# A nanobody against a DUF3601 domain: design review

The target, a DUF3601 domain-containing protein from a Gammaproteobacteria bacterium: MFNKRRNKPMTNRKLMSEYYKPDGGVAKIYQVVNNLDERDAYYSIVYKDKDGVRIGTEDFPYKSIHYVEDAAENWTLGIKQLLHS

The starting nanobody: QVQLVESGGGLVQAGDSLRLACAASGITSSIGSMGWFRQAPGKEREYIARIFVVSGNTYYADSVKGRYTISRDNAKNTAYLQMNSLKPEDTANYYCAASYRYGFSISERFYNYWGQGTQVTVSS

The predicted pose of the binder on its target:
Amino acid sequence: MFNKRRNKPMTNRKLMSEYYKPDGGVAKIYQVVNNLDERDAYYSIVYKDKDGVRIGTEDFPYKSIHYVEDAAENWTLGIKQLLHS
Amino acid sequence: QVQLVESGGGLVQAGDSLRLACAASGITSSIGSMGWFRQAPGKEREYIARIFVVSGNTYYADSVKGRYTISRDNAKNTAYLQMNSLKPEDTANYYCAASYRYGFSISERFYNYWGQGTQVTVSS
């Protein structure tokens, strides 16, 4: 239906961290909060290439910010690779 | 290693401008980014801005965007925070931080070095 996307509530998110590759690619870590209740919060990484193009997103329910920052940094070091979507 | 010393804090009136400096000394060649945080009484430490050492790329928190400018003098290994149109809610202890990483984080462990802080008080 045409109106489904416009009626869907937007998820509130707050940028928590950014980890950059030397070439300018970036992993941006967001805290995603539904209904203003931090107990329902989860972390998500949005990955962008050096040209700013979004190349992936990864959700981390029930993981700490430290776990998620490690994942983002591992990606910038080439240790972690994204699956093609 | 690296020592960071903030300066330039003080008491000012609402609408005034103030410039903070963060001088880095020691083995500074490993620093990839420098940034500023602030902590108001009774509040959590808040990220403000960061600058990449080599490229000079900047990023600002929404709370200060348009009012604060971060810059760096590479010859002096010094980062600056120009604060304009100051408001009483900008009253805080301001901390400089540095990381070997390029980026920023609200997590303190992202940063390898911290200054001792400089107080900014904005009276109405």

The site combined a target strand, L15 to K21, with neighbouring P22 and Y43 and a helix face bearing I65, H66, E69, D70 and E73. The nanobody's CDR3 made backbone hydrogen bonds to the strand and salt bridges to the helix, while its CDR2 met the strand through R50, F52 and Y59. Residues are numbered sequentially along each chain, with no antibody numbering scheme.

All structures and outcomes here were computed, and none came from an assay. Each design was built on and compared with the baseline, the best design up to that point.

## CDR3 and its CDR2 neighbours

The first design swapped S to H at position 105 and F to Y at position 110, and was expected to hurt binding badly. Binder S105 had hydrogen-bonded to target S17 and E69, and F110 had rested against target Y19. The variant had no reliable pose. Histidine may have been too bulky for the serine's place, though the added hydroxyl at 110 could also have interfered.

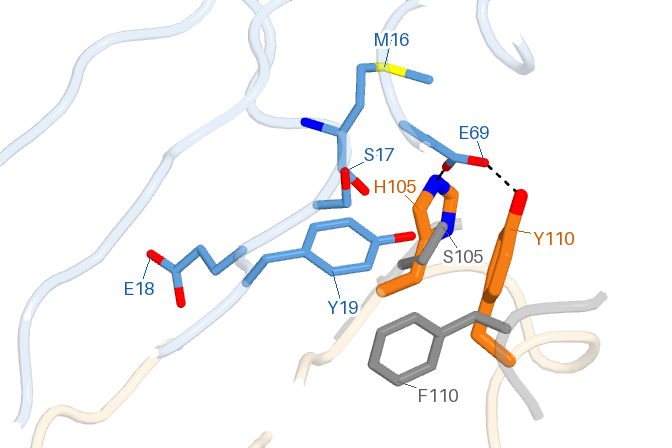
S to H at 105 and F to Y at 110 near target S17, Y19 and E69, with old side chains gray, new ones orange and target residues blue. Each close-up shows one of several predicted models, with close polar atoms joined by dashes; the description keeps to bonds found in a majority of the models.

Swapping R to Y at position 101 and F to M at position 110 was also expected to hurt greatly. Binder R101 had lain against target Y19 and formed a salt bridge with E73. Tyrosine cannot supply that charge, and methionine removed the ring beside Y19. Either loss might explain why no dependable complex emerged.

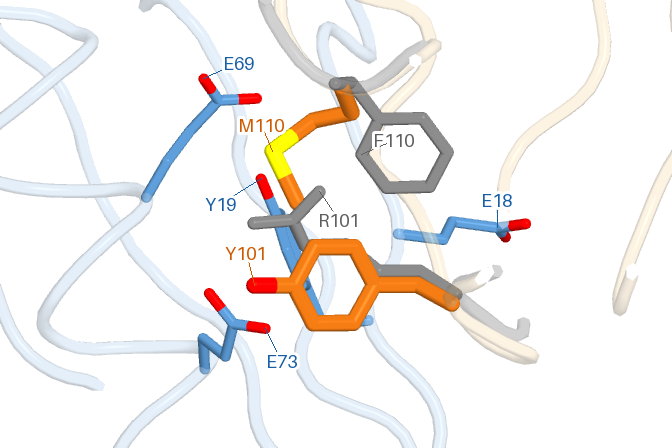
R to Y at 101 and F to M at 110, with target Y19, E69 and E73.

Next came F to R at position 52 and S to T at position 107, a pair expected to do serious harm. Binder F52 had contacted target Y20, and S107 had hydrogen-bonded to E69. The design traded an aromatic contact for a flexible, charged side chain and added a branch near the helix. Its placement was too uncertain to separate the two effects.

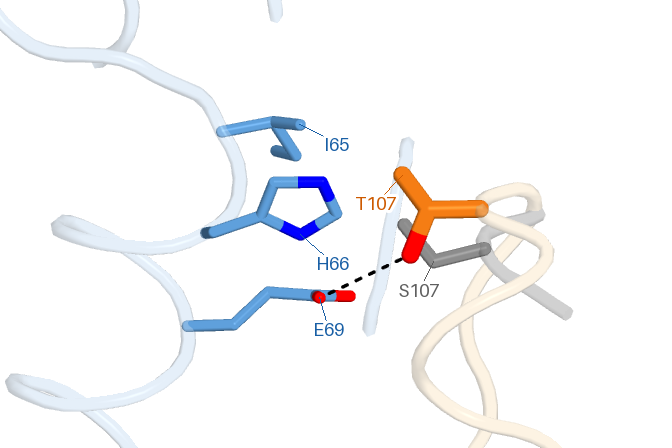
S to T at 107, beside target I65, H66 and E69.

With Y to F at position 59 and S to P at position 105, the expected harm was again large. Binder Y59, which had touched target L15, lost only a hydroxyl. Proline removed the hydroxyl with which S105 bridged strand and helix, and it also constrains the backbone. That made it the likelier reason for the unresolved pose, although the swaps were not separated.

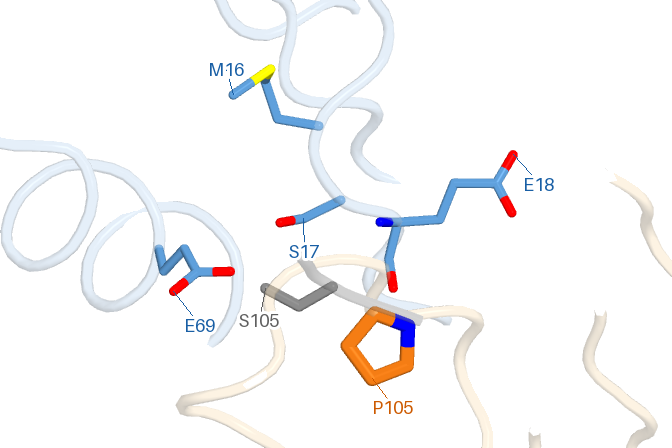
S to P at 105, near target S17 and E69.

The combination of I to E at position 106 and F to W at position 110 was expected to hurt severely. Binder I106 had paired its backbone with target M16 and nestled against that residue. Glutamate put a charge at this nonpolar contact, while tryptophan needed more room by target Y19. No convincing arrangement was found.

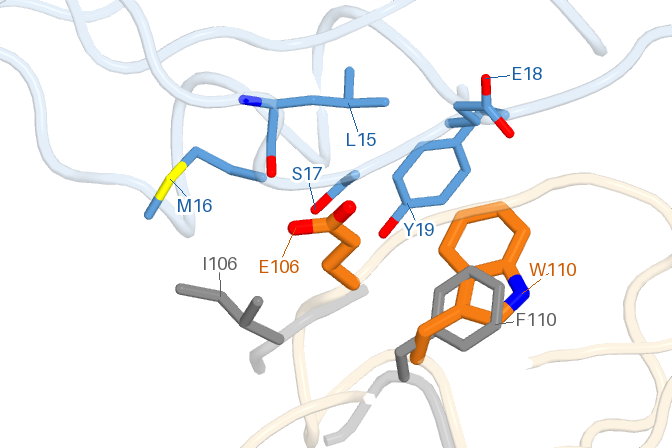
I to E at 106 and F to W at 110, along target L15 to Y19.

## Between target M16 and the helix

Swapping I to V at position 106 and S to Y at position 107 was expected to help, and this design became the baseline. Binder V106 kept both the backbone bond and the packing with target M16. Y107 gave up the serine's bond to target E69 but reached M16 and I65 and hydrogen-bonded to Y43. Binder S105 also settled against target S17. The ring plausibly covered nonpolar surface that serine could not reach, though valine may have shared in the gain.

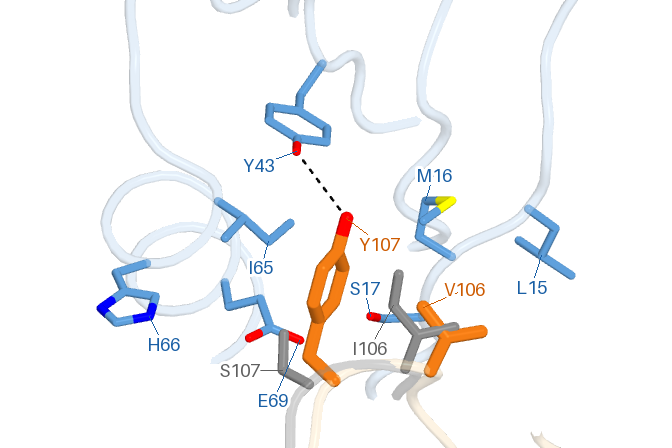
I to V at 106 and S to Y at 107, with target M16, Y43, I65 and E69.

On this baseline, F to L at position 104 and F to Y at position 110 were expected to hurt substantially. Binder F104 had stretched across target L15, S17 and E18, with a backbone bond to E18. Leucine offers less flat surface, which may have mattered, but the swap beside target Y19 was an equally open explanation for the lack of a trustworthy pose.

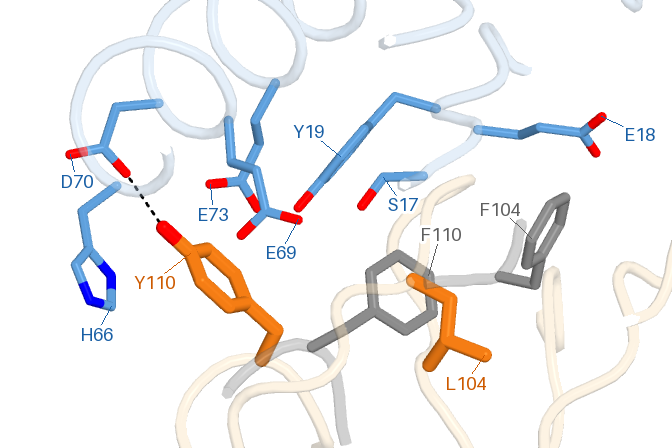
F to L at 104 and F to Y at 110, with target S17, E18, Y19 and the nearby helix residues.

Heavy damage was expected from Y to L at position 107 together with F to G at position 110. This removed the ring lying on target M16 and I65, the hydroxyl bonded to Y43, and the whole side chain facing Y19. The nanobody could no longer be placed reliably, perhaps because so much contact surface went at once.

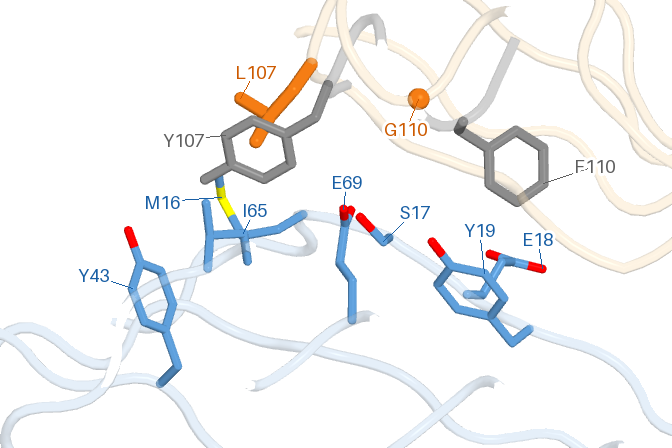
Y to L at 107 and F to G at 110, near target M16, Y19, Y43 and I65.

The next design swapped G to A at position 103 and V to I at position 106. It was expected to hurt sharply, and its pose was uncertain. Binder G103 had only grazed target E18 and Y20, while V106 sat on M16. Isoleucine had fitted at 106 in the starting design, so suspicion fell on alanine, which might crowd the strand or resist a bend that glycine allows. A poor match between I106 and Y107 remained possible.

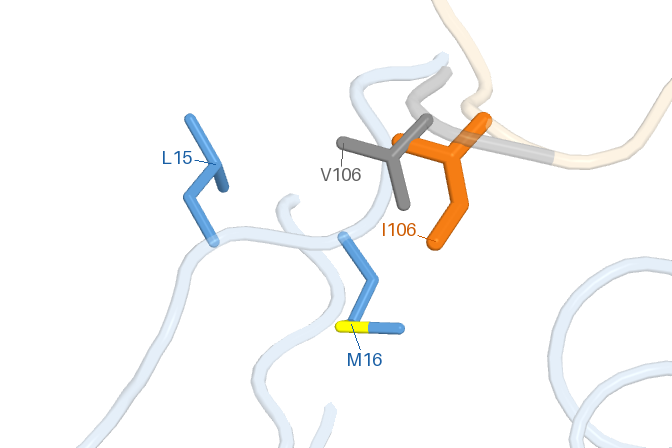
V to I at 106, beside target L15 and M16.

## The strand and the CDR2 edge

Swapping Y to R at position 102 and F to W at position 104 was expected to help, and both swaps were carried forward. Binder R102 kept the backbone bond to target Y20 and added contact with P22. W104 covered target L15 through E18, retained its backbone bond to E18 and gained a further hydrogen bond to that residue. Tryptophan's broad ring and NH group seemed suited to this partly nonpolar, partly acidic stretch, though its share was not isolated. The gain came despite losing binder R50's salt bridge to target E18 and binder S105's bond to target E69.

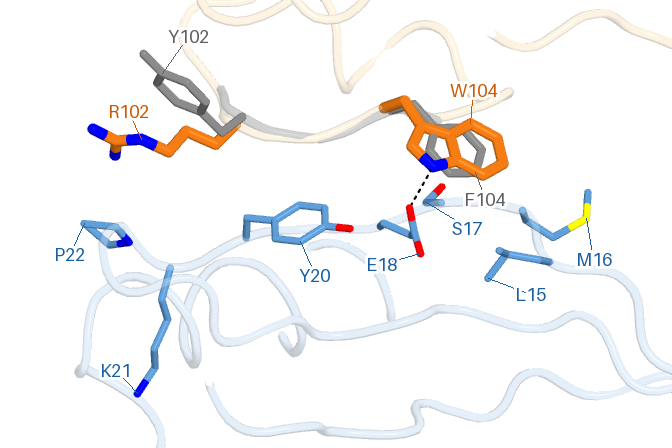
Y to R at 102 and F to W at 104, along target L15 to P22.

A lone swap of S to G at position 105 was expected to hurt badly. The serine had still hydrogen-bonded to and packed against target S17, and without it no firm pose appeared. Glycine cannot crowd a site, so the likely causes were the missing hydroxyl or a looser loop. A need for a small polar side chain also fitted the histidine and proline results.

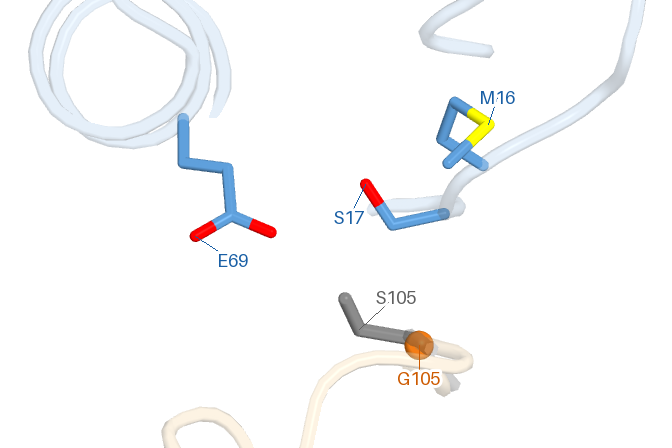
S to G at 105, with target M16, S17 and E69.

Changing W to R at position 104 and Y to M at position 107 was expected to hurt greatly. Both rings had lain on target M16, with W104 spanning the strand and Y107 reaching I65. Arginine might in principle pair with target E18, but no credible complex formed. Flexible side chains were perhaps poor substitutes for those flat surfaces.

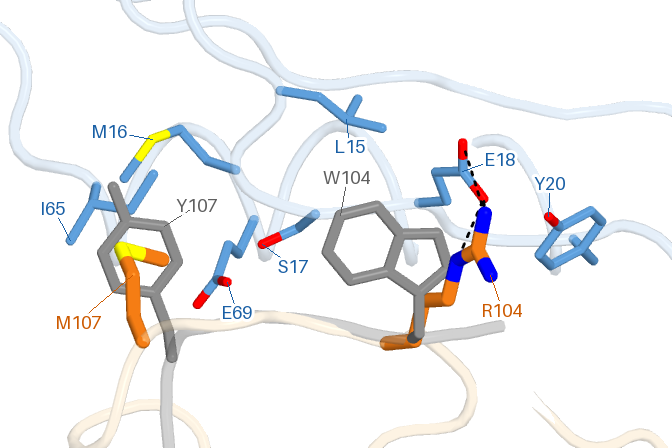
W to R at 104 and Y to M at 107, with target L15 to E18 and I65.

Alone, Y to K at position 59 was expected to help, and it entered the baseline. By then binder Y59 had no persistent contact with the target. K59 only brushed target L15 and E18, while binder R102 lost its contact with P22. A positive charge near E18 may have been favorable, but no salt bridge appeared, and the contacts did not explain the gain.

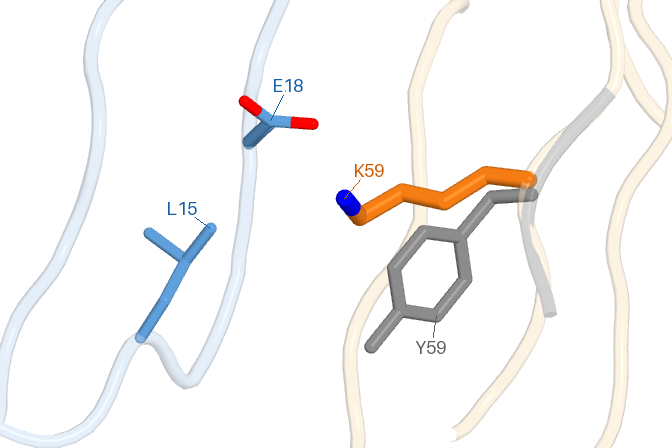
Y to K at 59, near target L15 and E18.

## CDR3 from target M16 to E73

Swapping R to F at position 101 and F to V at position 110 was expected to cause major harm. Both original side chains had flanked target Y19, and R101 also paired with target E73. As in the design with tyrosine at 101, the charge and the ring at 110 went together, leaving the pose doubtful and the cause ambiguous.

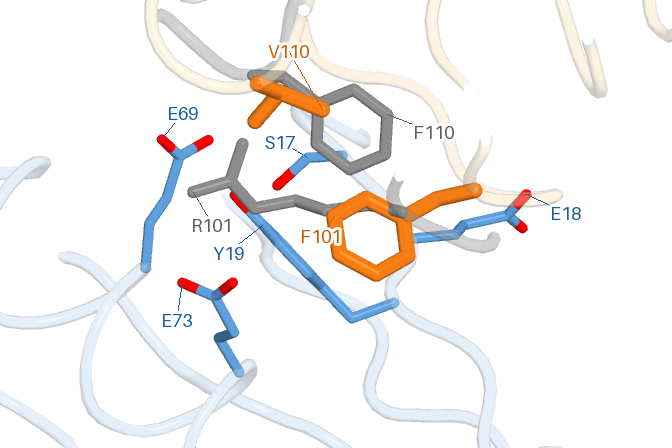
R to F at 101 and F to V at 110, with target Y19, E69 and E73.

The pairing of V to A at position 106 with F to L at position 110 was likewise expected to hurt severely. Each swap kept a nonpolar side chain but shrank it, one at target M16 and the other at Y19. The absence of a secure pose suggested that shape mattered as well as hydrophobicity in at least one place.

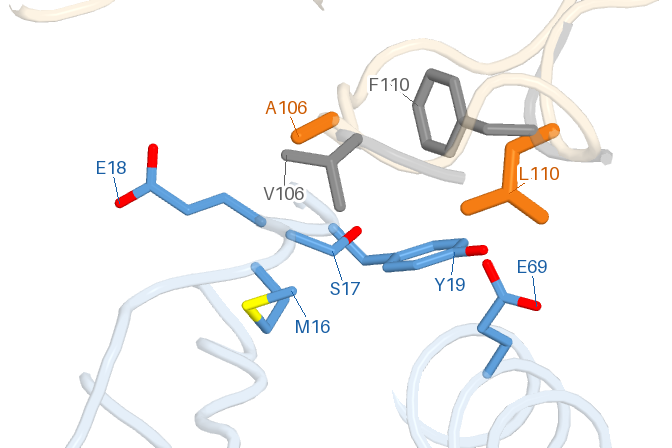
V to A at 106 and F to L at 110, near target M16 and Y19.

By itself, R to P at position 102 was expected to do great harm. Both tyrosine and arginine at this position had made a backbone hydrogen bond with target Y20. Proline lacks an amide hydrogen and restricts backbone shape, so it probably broke that pairing, which would explain why no reliable pose remained.

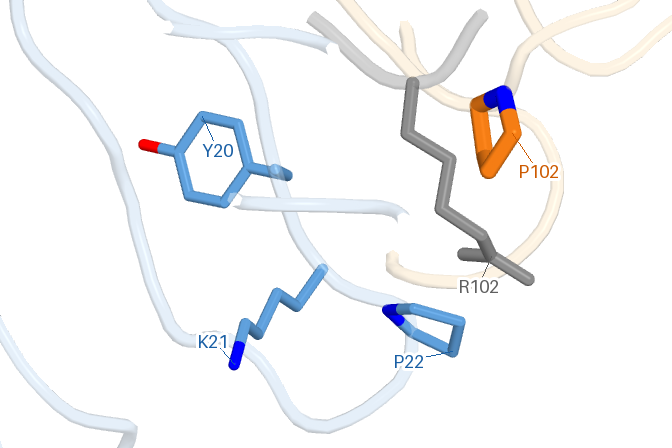
R to P at 102, beside target Y20, K21 and P22.

A design with W to R at position 104 and V to L at position 106 was expected to hurt badly. Binder W104 had covered target L15 to E18 and hydrogen-bonded to S17 and E18, while V106 paired with M16. This was another unresolved complex with arginine at 104, pointing toward loss of the ring, although leucine's different branching could have contributed.

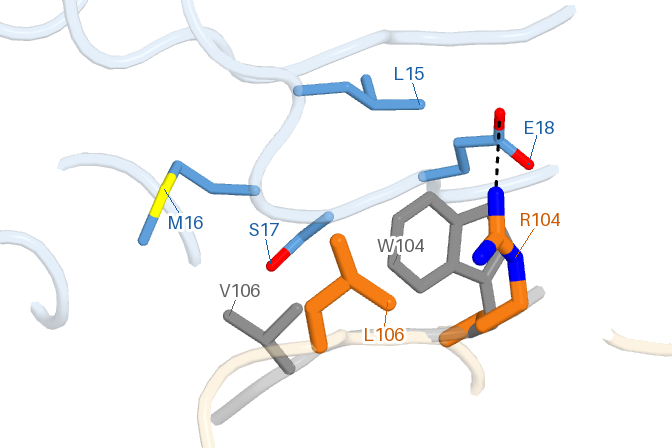
W to R at 104 and V to L at 106, along target L15 to E18.

Swapping Y to T at position 100 and R to V at position 102 was expected to make little difference, and the baseline stood. Binder Y100 had just skimmed target E73, and T100 made no lasting contact. V102 preserved the backbone bond to target Y20 and packed against it. Elsewhere, binder R101 gained a hydrogen bond to target T76, and binder Y107 lost contact with target E69. Position 102 therefore seemed to depend more on its backbone than on its side chain.

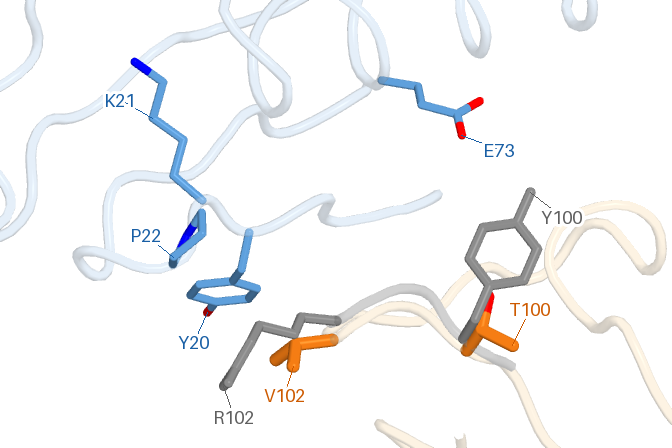
Y to T at 100 and R to V at 102, with target Y20, P22 and E73.

## The interface as a whole

The best design carried K59, R102, W104, V106 and Y107. Its interface was modelled with confidence, and it was predicted to bind far better than the starting nanobody.

Its sequence: QVQLVESGGGLVQAGDSLRLACAASGITSSIGSMGWFRQAPGKEREYIARIFVVSGNTKYADSVKGRYTISRDNAKNTAYLQMNSLKPEDTANYYCAASYRRGWSVYERFYNYWGQGTQVTVSS

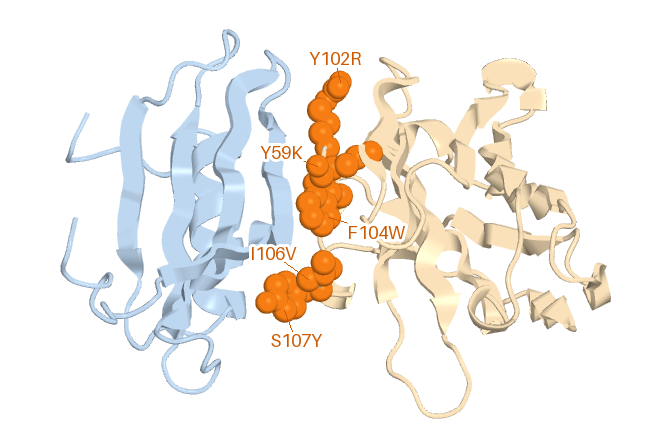
The final complex, with the target pale blue, the binder pale orange and side chains that differ from the start as orange spheres.

The predictions favored a CDR3 whose backbone at 102, 104 and 106 paired with target Y20, E18 and M16. Around that pairing they favored a broad aromatic at 104, serine at 105 against target S17, a branched nonpolar residue such as valine at 106, and tyrosine at 107 over target M16 and I65. Position 102 accepted varied side chains, and lysine was preferred to tyrosine at 59.

The favored design also kept binder F52 on target Y20, F110 on Y19, and arginines facing the acidic helix, R101 at E73 and R109 at E69 and D70. Support for these was less direct: 109 was never varied, and 52, 101 and 110 changed only alongside other swaps, although every design that replaced F110 fared much worse.

The predictions argued most clearly against proline at 102 and glycine at 105. With less certainty, they also disfavored enlarging G103, putting a charge at 106, and replacing the rings at 104 and 107 with nonaromatic side chains.